# Nanobody substitutions against the immunity protein Imm1

The target is the bacterial immunity protein Imm1, modelled with this sequence: MIVYEFNGKKECNNLIELQEVLKHRSKGNSNEFELRTELEYPFLTILIKEELACVHYFKDENDCGHYAYTDNNGLEEEYVIFNIGSENAESEISKELVIPVEQAYIAAIDFFETCEMSKRMKWFEL

The binder is a nanobody, numbered sequentially along the chain, and it starts as: DVQLVESGGGSVQAGGSLRLSCAASGRGFYIFKFAWFRQAPGKEREFVVAILMGDGSTSYADSVKGRFTISVDNAKDTVYLQMNSLKPEDTAVYYCAARVLFYGSTRLRTYWGLGTQVTVSS

Predicted structure:
């Protein structure tokens, strides 16, 4: 599996390597990860800002994706600012699409093992 | 934009039933959640029920549990509220709300209907 991030890419052949790469952070304690196999689909994207994440799964070329979501995560702000596309570009993401970073690691581990959305969290299909 | 239109309100005797409908119209959005709220004269608007579109899970205010049922018709972008065993204290204007995500956006937005009156007589 190849994991892309803001500052490069890494081939991960086991979960230890995957979990090490997913802890990489760039400017502003942020990163954007894209987990890919040799196939164009499926793939998983993970945005991280500090202890918060946004996870988006793409099943095939006709899929607009699935967001991991929650209805109540205790956040005071209506949105969280993430870096998307580059470490210098920002976008607002509504708190319902924001999960604790530890759940993003779970999603990544399950995707590495199955190439599917983790069954340990809720997904909103677009 | 999203427009929400409620219908099915009216007057009924205590113990009766009503079924409210709310149709969402517009283009280029996904509905994350439907909810019903109500507001009696001189009171603050209060939560009644919500349904999450991702998994169909529901949440009811204690005052309506067992009497009210929310359901959806995904093909019509329509949510329903079946209200049974109505009481005079259920008298209020009932508002539909939808929390939506527009195509290409990462910010959900909340839209409200104009409301429909429900009156329950003793």
């Amino acid at each position: 599996m190849i994991v892309y991030e803001f500052n490069g890419k890494k081939e991960c052949n086991n979960l230890i390597e995957l979990q090490e790469v997913l802890k990489h952070r760039s400017k502003g304690n942020s990163n954007e990860f894209e987990l890919r196999t040799e196939l164009e689909y499926p793939f998983l994207t993970i945005l991280i800002k500090e202890e918060l994440a946004c996870v988006h799964y793409f099943k095939d070329e006709n899929d607009c994706g699935h967001y991991a979501y929650t209805d109540n995560n205790g956040l005071e702000e209506e949105y969280v600012i993430f870096n998307i596309g580059s470490e210098n570009a920002e976008s607002e993401i509504s708190k319902e699409l924001v999960i604790p970073v530890e759940q993003a690691y779970i999603a990544a581990i399950d995707f590495f093992e199955t190439c599917e959305m983790s069954k340990r969290m809720k997904w909103f299909e677009l | 934009d999203v427009q929400l239109v409620e219908s099915g309100g009216g007057s009924v005797q205590a113990g009766g039933s009503l079924r409210l409908s709310c149709a969402a119209s517009g283009r280029g959005f996904y509905i994350f959640k439907f909810a019903w709220f109500r507001q009696a004269p001189g009171k603050e608007r209060e939560f009644v029920v919500a349904i999450l579109m991702g998994d169909g899970s529901t949440s009811y205010a204690d005052s309506v549990k067992g009497r009210f049922t929310i359901s959806v018709d995904n093909a019509k972008d329509t949510v329903y509220l079946q209200m049974n065993s109505l009481k005079p204290e259920d008298t209020a204007v009932y508002y539909c709300a939808a929390r939506v995500l527009f195509y290409g956006s990462t910010r959900l937005r909340t839209y409200w209907g104009l409301g429909t009156q429900v009156t329950v007589s003793s």

Every structure here is a computer model and every binding effect is inferred from such models, not measured, so each one should be read as a prediction.

1. What does T106V do in CDR3, where a small polar residue becomes a similarly sized greasy one? The predicted effect is negative, so T106 stays. In the starting design, T106 hydrogen-bonds through its side chain to the backbone of target E92, packs against I93 and pairs backbone to backbone with S94. V106 has no reliable modelled placement. A likely reason is that valine cannot make threonine's side-chain hydrogen bond.

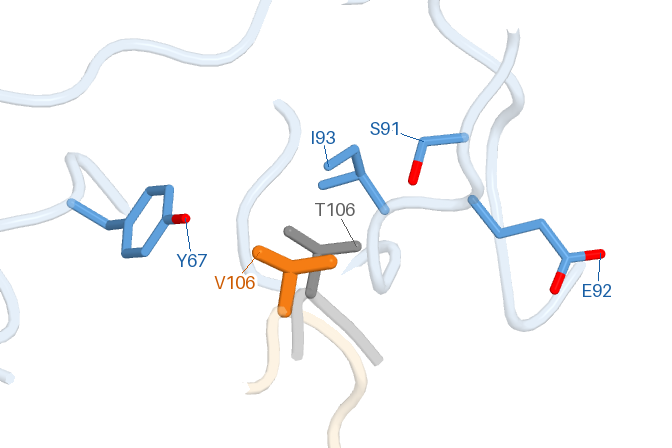
T106V on the nanobody, with the old side chain in gray, the new one in orange and target residues Y67, S91, E92 and I93 in blue. In every panel, a dashed line is a polar contact in that particular model; the text counts only contacts that most of the models share.

2. What if G54->Q in CDR2 is combined with R107->K in CDR3? Predicted binding is improved, and both substitutions enter the running best. G54 hardly meets the target, while Q54 packs against Y69, F124 and E125 and hydrogen-bonds to the backbone of E125. K107 keeps what R107 had: packing on Y79 and E92, and a salt bridge with E92. The new contacts are all at position 54, perhaps because glutamine has a side chain to offer and glycine has none, but the pair was not tested apart.

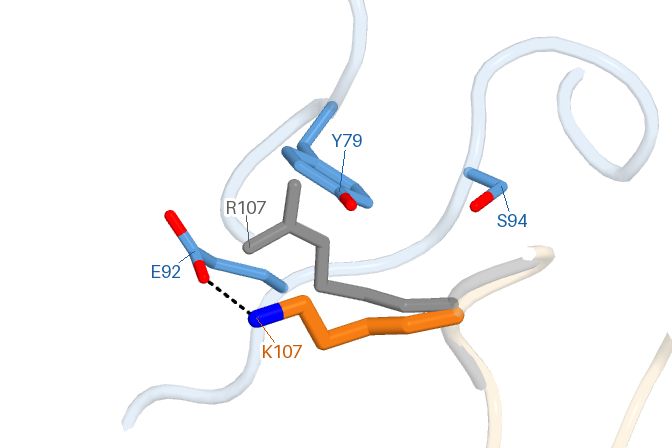
R107K on the nanobody, beside target residues Y79, E92 and S94.

3. How does CDR3 respond to four substitutions at once: R99->K, T106->Y, K107->R and L108->F? Together they are predicted to stabilize the complex, and all four are carried forward. K99 keeps the salt bridge with target E96, loses the one with E78, and gains hydrogen bonds to the backbone of G74 and E76. Y106 gives up threonine's bond to E92 but spreads over L47, C54, H56, I84 and I93, keeping the backbone pairing with S94. R107 holds E92 as lysine did, and F108 adds F124 to its contacts. The larger aromatic side chains probably cover more surface, though no single change can take the credit.

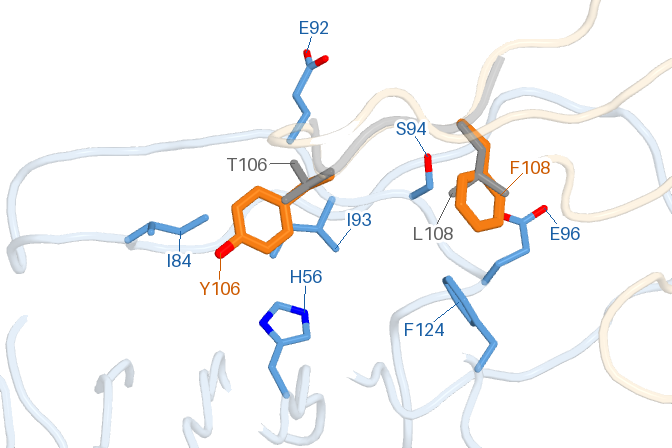
T106Y and L108F on the nanobody, near target residues I84, E92, I93, S94, E96 and F124.

4. Can the binder take K33->Q and A35->M in CDR1, Q54->W in CDR2 and K99->E in CDR3 together? The combination is predicted to destabilize the complex strongly, and the running best is unchanged. Before the step, K33 forms a salt bridge with target D71 and K99 forms one with E96. Afterwards the model gives no dependable placement for any of the four residues. Replacing K99 with an acidic residue beside acidic E96 is a plausible cause, but the step does not separate it from the others.

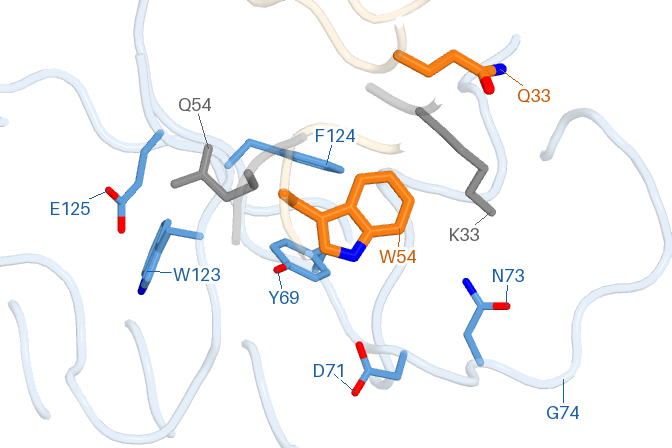
K33Q and Q54W on the nanobody, around target residues Y69, D71, G74, W123, F124 and E125.

5. What changes when Y30->R swaps an aromatic residue for a long, charged one in CDR1? The modelled interaction gets stronger, and R30 joins the running best. Both side chains pack against target F124 and L126, so the contacts of position 30 itself do not explain the result. The differences lie next door: Q54 now reaches W123 and bonds to the backbone of E125, and L101 packs against L126.

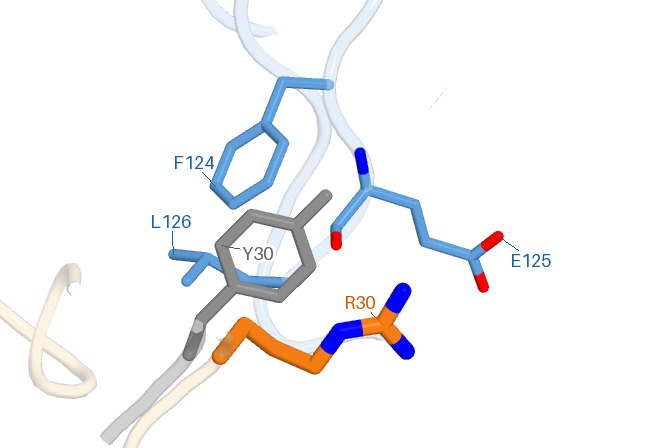
Y30R on the nanobody, facing target residues F124, E125 and L126.

6. Does trimming a greasy CDR3 side chain with L101->V matter? Predicted binding is reduced, and L101 is kept. Leucine packs against target Y67, F124 and L126. Valine holds on to F124 and L126 but loses Y67, and neighbouring F108 loses its contact with F124. Valine's shorter side chain may simply not fill the same space.

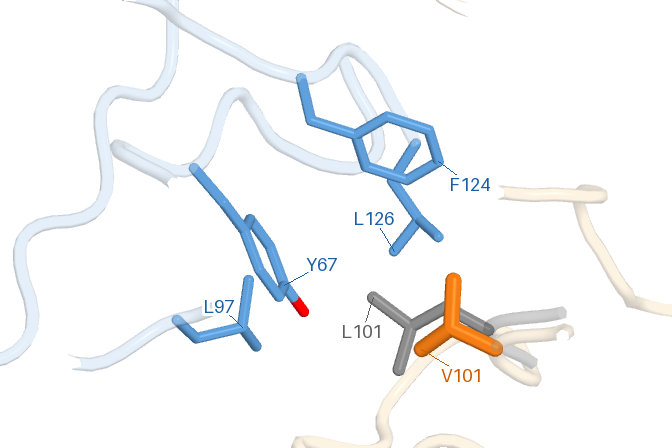
L101V on the nanobody, among target residues Y67, L97, F124 and L126.

7. What happens when two basic CDR3 residues trade types, K99->R and R109->K? Predicted binding is essentially unchanged, and neither substitution is adopted. R99 keeps the salt bridge with target E96 and adds one with E77, but drops lysine's bond to the backbone of G74. K109 hardly meets E77, where R109 had a salt bridge. Since both exchanges preserve positive charge near acidic residues, a balance of small gains and losses seems reasonable.

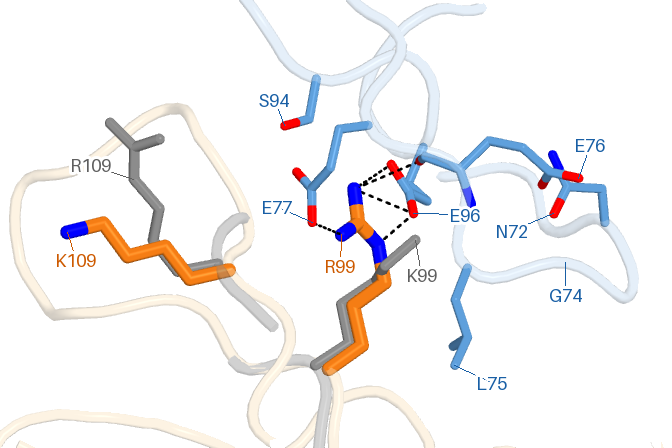
K99R and R109K on the nanobody, close to target residues G74, L75, E76, E77 and E96.

8. How does the design fare with S59->G in CDR2 plus L101->T, Y106->E and R109->K in CDR3? The predicted effect is strongly negative, and the running best stands. Until now L101 and Y106 have both packed against target Y67, with Y106 also touching C54, I84 and I93. None of the four new residues can be placed with confidence. Putting a charged glutamate among those mostly greasy neighbours is one likely problem, though the step cannot isolate it.

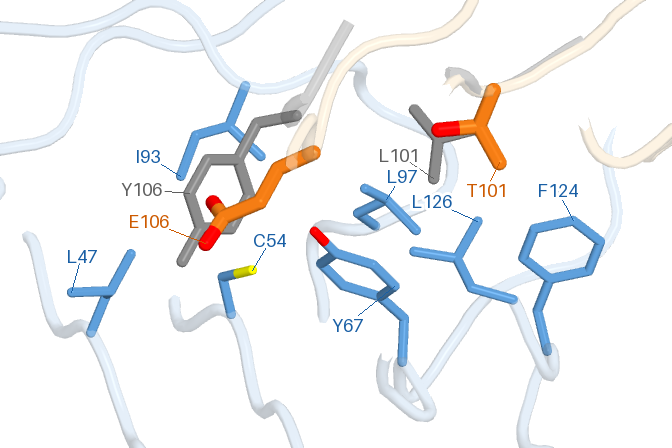
L101T and Y106E on the nanobody, laid onto the earlier design's pose, with target residues C54, Y67, I93, F124 and L126.

9. What follows from K33->Q in CDR1, L52->F and S59->T in CDR2, and Y103->E in CDR3? The modelled interaction gets much weaker, and none of the four is kept. K33 had bonded to the backbone of target N72 and G74, but Q33 finds no steady contact. F52 still packs against D71, as leucine did. E103 leaves L126 for C64, and Q54 loses both W123 and its bond to E125. Lysine's longer reach may be what glutamine lacks, but the four changes remain entangled.

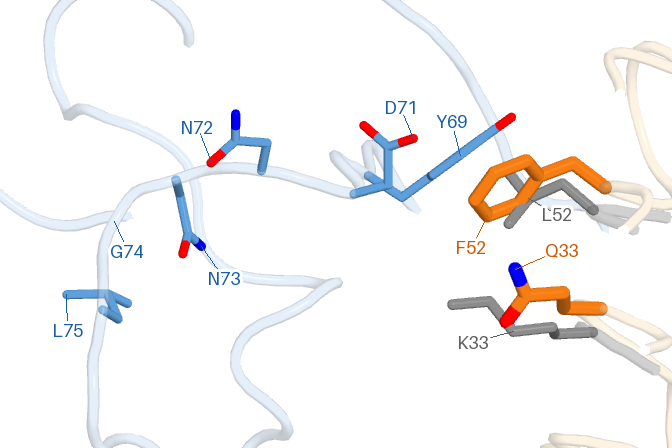
K33Q and L52F on the nanobody, near target residues D71, N72, N73, G74 and L75.

10. Does S105->N, a slightly larger polar residue in CDR3, make a difference? Predicted binding is unchanged for practical purposes, and S105 remains. Both residues only graze target Y67, and no other contact shifts. A position this peripheral probably has little to gain or lose from such a mild exchange.

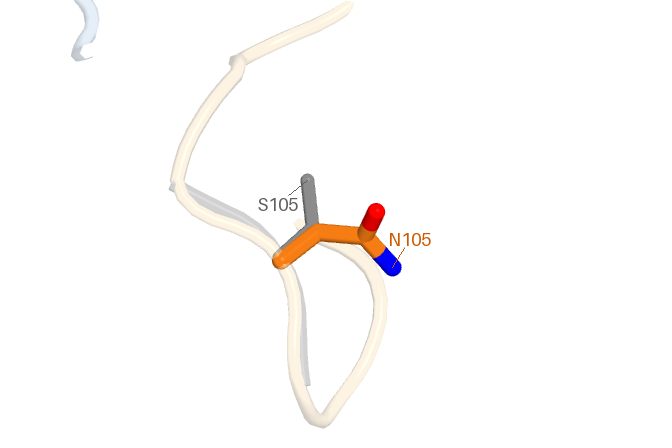
S105N on the nanobody, with no target residue close enough to be drawn.

11. Could another basic residue serve in CDR1, as in R30->H? It is predicted to destabilize the complex, so R30 stays. Histidine packs against the same two target residues, F124 and L126, yet Q54 loses its contact with W123. Histidine is shorter than arginine and usually carries less charge, which may leave this edge less well supported.

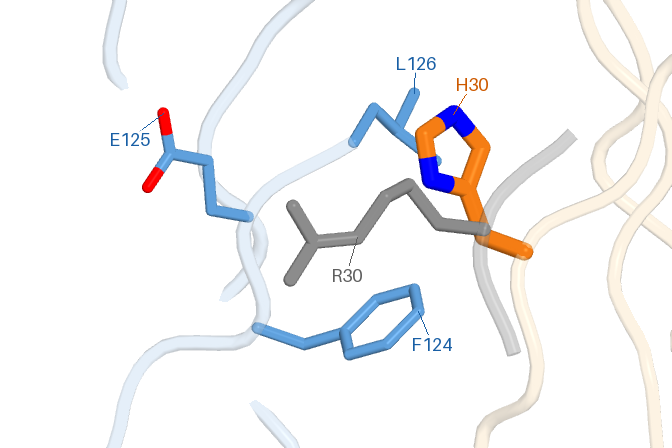
R30H on the nanobody, beside target residues F124, E125 and L126.

12. What does F32->N do, replacing an aromatic ring in CDR1 with a small polar group? The predicted effect is strongly negative, and F32 is retained. Phenylalanine packs against target Y69, E96 and F124. Asparagine gains a hydrogen bond to Y69 and still touches F124, but loses E96. Nearby, K33 loses its bond to G74, and Q54 loses W123 and its bond to E125. One new hydrogen bond probably does not make up for the missing ring.

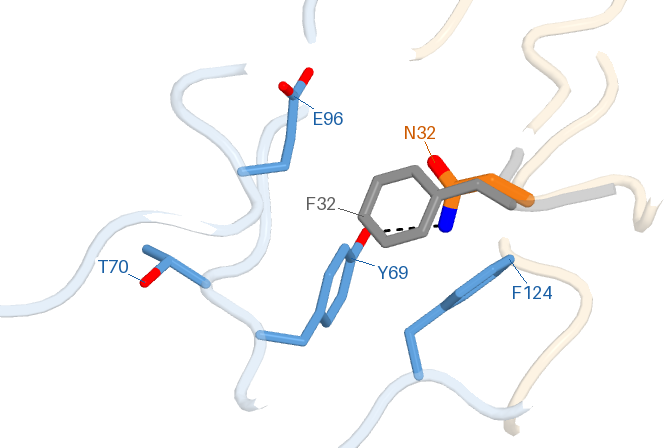
F32N on the nanobody, against target residues Y69, T70, E96 and F124.

13. How do K33->R in CDR1 and F108->W in CDR3 behave together? Predicted binding is greatly reduced, and both are dropped. F108 had packed against target S94, E96, L97 and F124, with its backbone bonded to S94. The model no longer places either new residue reliably. Arginine keeps lysine's charge, so tryptophan's extra bulk is a reasonable suspect, but neither change was tried alone.

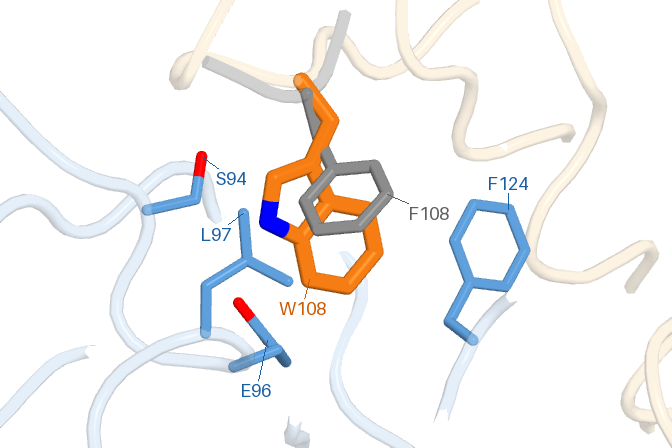
F108W on the nanobody, over target residues S94, E96, L97 and F124.

14. What if R109->Y exchanges charge for an aromatic ring in CDR3? The modelled interaction becomes far weaker, and R109 is kept. Arginine forms a salt bridge with target E77, whereas tyrosine makes no steady contact. The disturbance spreads: K33 and K99 lose their bonds to the backbone of G74, and F37 no longer packs against L75. Losing the positive charge opposite E77 is the likeliest reason.

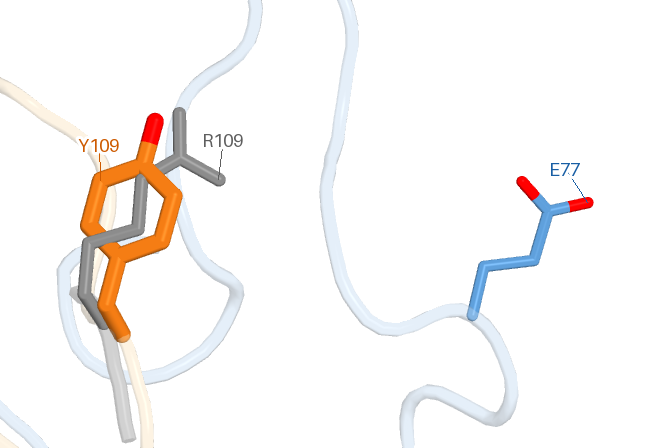
R109Y on the nanobody, facing target residue E77.

15. What comes of L52->I in CDR2 with F102->H, Y106->T and F108->L in CDR3? Predicted binding is improved, and all four enter the running best. I52 packs against target Y69 as well as D71. T106 recovers the side-chain bond to the backbone of E92 and keeps I93 and S94, while giving up tyrosine's contacts with C54, Y67 and I84. L108 loses F124 but keeps S94, E96 and L97. H102, like F102, has no steady contact. Threonine's small polar side chain may suit the E92 backbone, though the step does not show which substitution matters most.

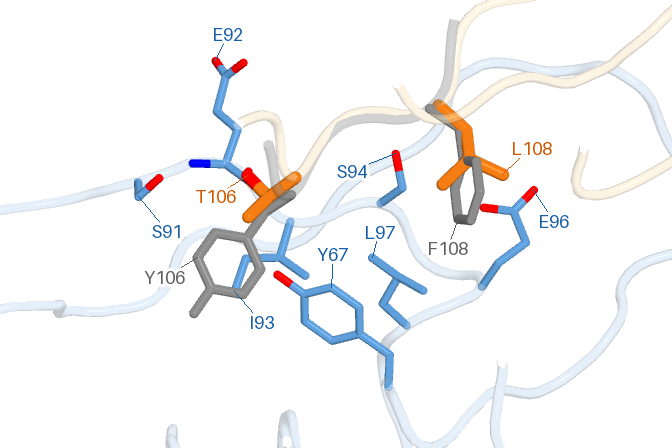
Y106T and F108L on the nanobody, along target residues E92, I93, S94, E96 and L97.

16. How does the interface respond to R30->S and F32->W in CDR1 with L101->R and Y103->L in CDR3? Together they are predicted to destabilize the complex strongly, and the running best is untouched. Before the change, R30 packs against target F124 and L126 and bonds to the backbone of E125, while L101 sits against Y67, F124 and L126. None of the replacements is placed with confidence. A charged arginine among L101's greasy and aromatic neighbours may be poorly suited, but it is only one of four changes.

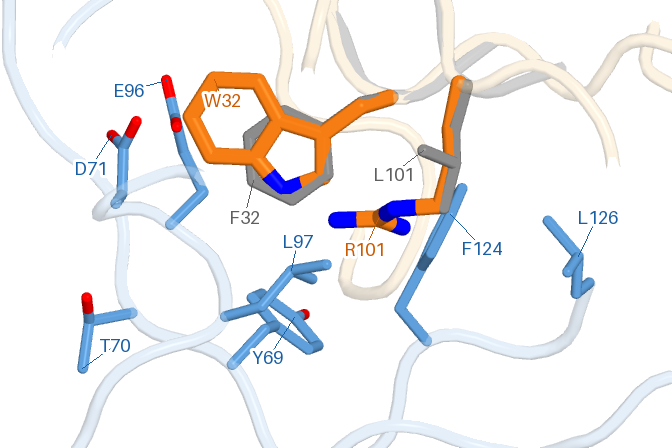
F32W and L101R on the nanobody, laid onto the earlier design's pose, with target residues Y69, D71, E96, F124 and L126.

17. What do R30->F and I31->V in CDR1, Q54->A in CDR2 and K99->R in CDR3 do as a set? The predicted effect is strongly negative, and none is carried forward. F30 still packs against target F124 and L126 but loses the bond to E125. A54 keeps only Y69, losing W123, F124 and the other bond to E125. R99 has salt bridges with E78 and E96 but no longer bonds to G74 and E76. Alanine is probably too short to do glutamine's work, although its share of the loss is not isolated.

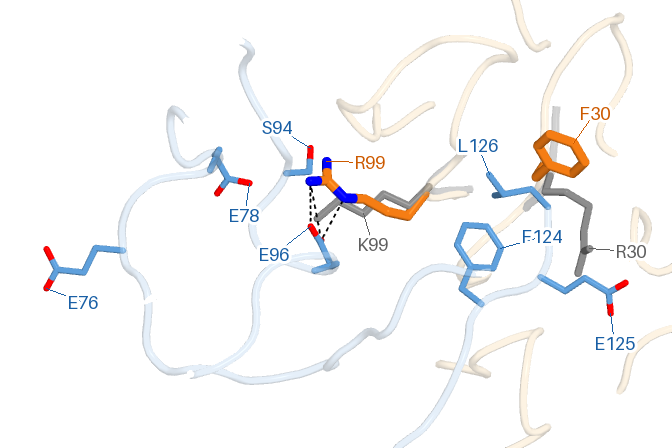
R30F and K99R on the nanobody, near target residues E76, E78, E96, F124, E125 and L126.

18. Can CDR1 accept R30->L and F32->D while CDR3 takes Y103->L and L108->Q? The modelled interaction gets much weaker, and the running best stays as it is. F32 had packed against target Y69, E96 and F124, and L108 against S94, E96 and L97. No replacement has a trustworthy position. Aspartate brings negative charge close to E96, which may be unfavourable, but the four effects cannot be separated.

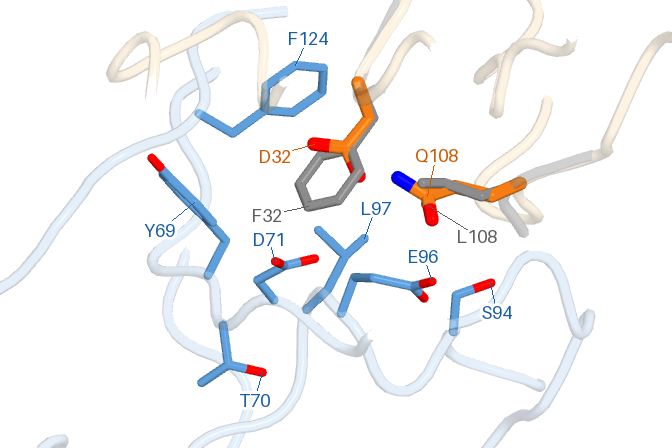
F32D and L108Q on the nanobody, laid onto the earlier design's pose, with target residues Y69, D71, S94, E96, L97 and F124.

The overall best is therefore the design from step 15, which differs from the start by Y30R, L52I, G54Q, R99K and F102H and is predicted to bind far more strongly: DVQLVESGGGSVQAGGSLRLSCAASGRGFRIFKFAWFRQAPGKEREFVVAIIMQDGSTSYADSVKGRFTISVDNAKDTVYLQMNSLKPEDTAVYYCAAKVLHYGSTRLRTYWGLGTQVTVSS

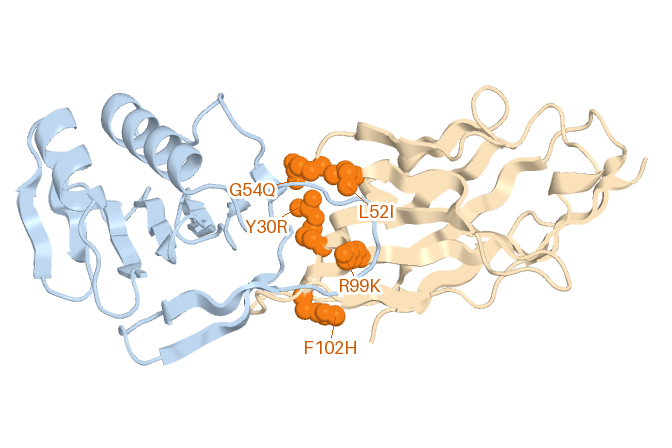
The whole final complex, with Imm1 in pale blue, the nanobody in pale orange and the side chains that differ from the start as orange spheres.

What does this target want from a binder? The predictions favor an aromatic residue at position 32, against Y69, E96 and F124. Asparagine fails there on its own, and tryptophan and aspartate appear only in failed combinations. They favor leucine at 101, beside Y67, F124 and L126, since even valine costs something. At 30, arginine does better than tyrosine or histidine, while at 54 glutamine's reach to W123, F124 and E125 looks useful, though it was never tested alone.

The acidic patch on Imm1 calls for basic side chains. Lysine or arginine at 99 can pair with E96, and either at 107 can pair with E92. At 109 arginine pairs with E77; lysine is tolerated in one step, but tyrosine is not. K33 also looks worth keeping near D71, N72 and G74, although its replacements were always tested in company.

Along the strand at E92 to S94, threonine at 106 is favored over valine. Tyrosine also appears in an improved combination, so size alone does not decide the matter. Leucine and phenylalanine both serve at 108, each in a combination that improved. The things to avoid are acidic residues facing the acidic patch, polar or charged replacements at 32 and 101, and, more tentatively, tryptophan at 108. Position 105 appears to matter little.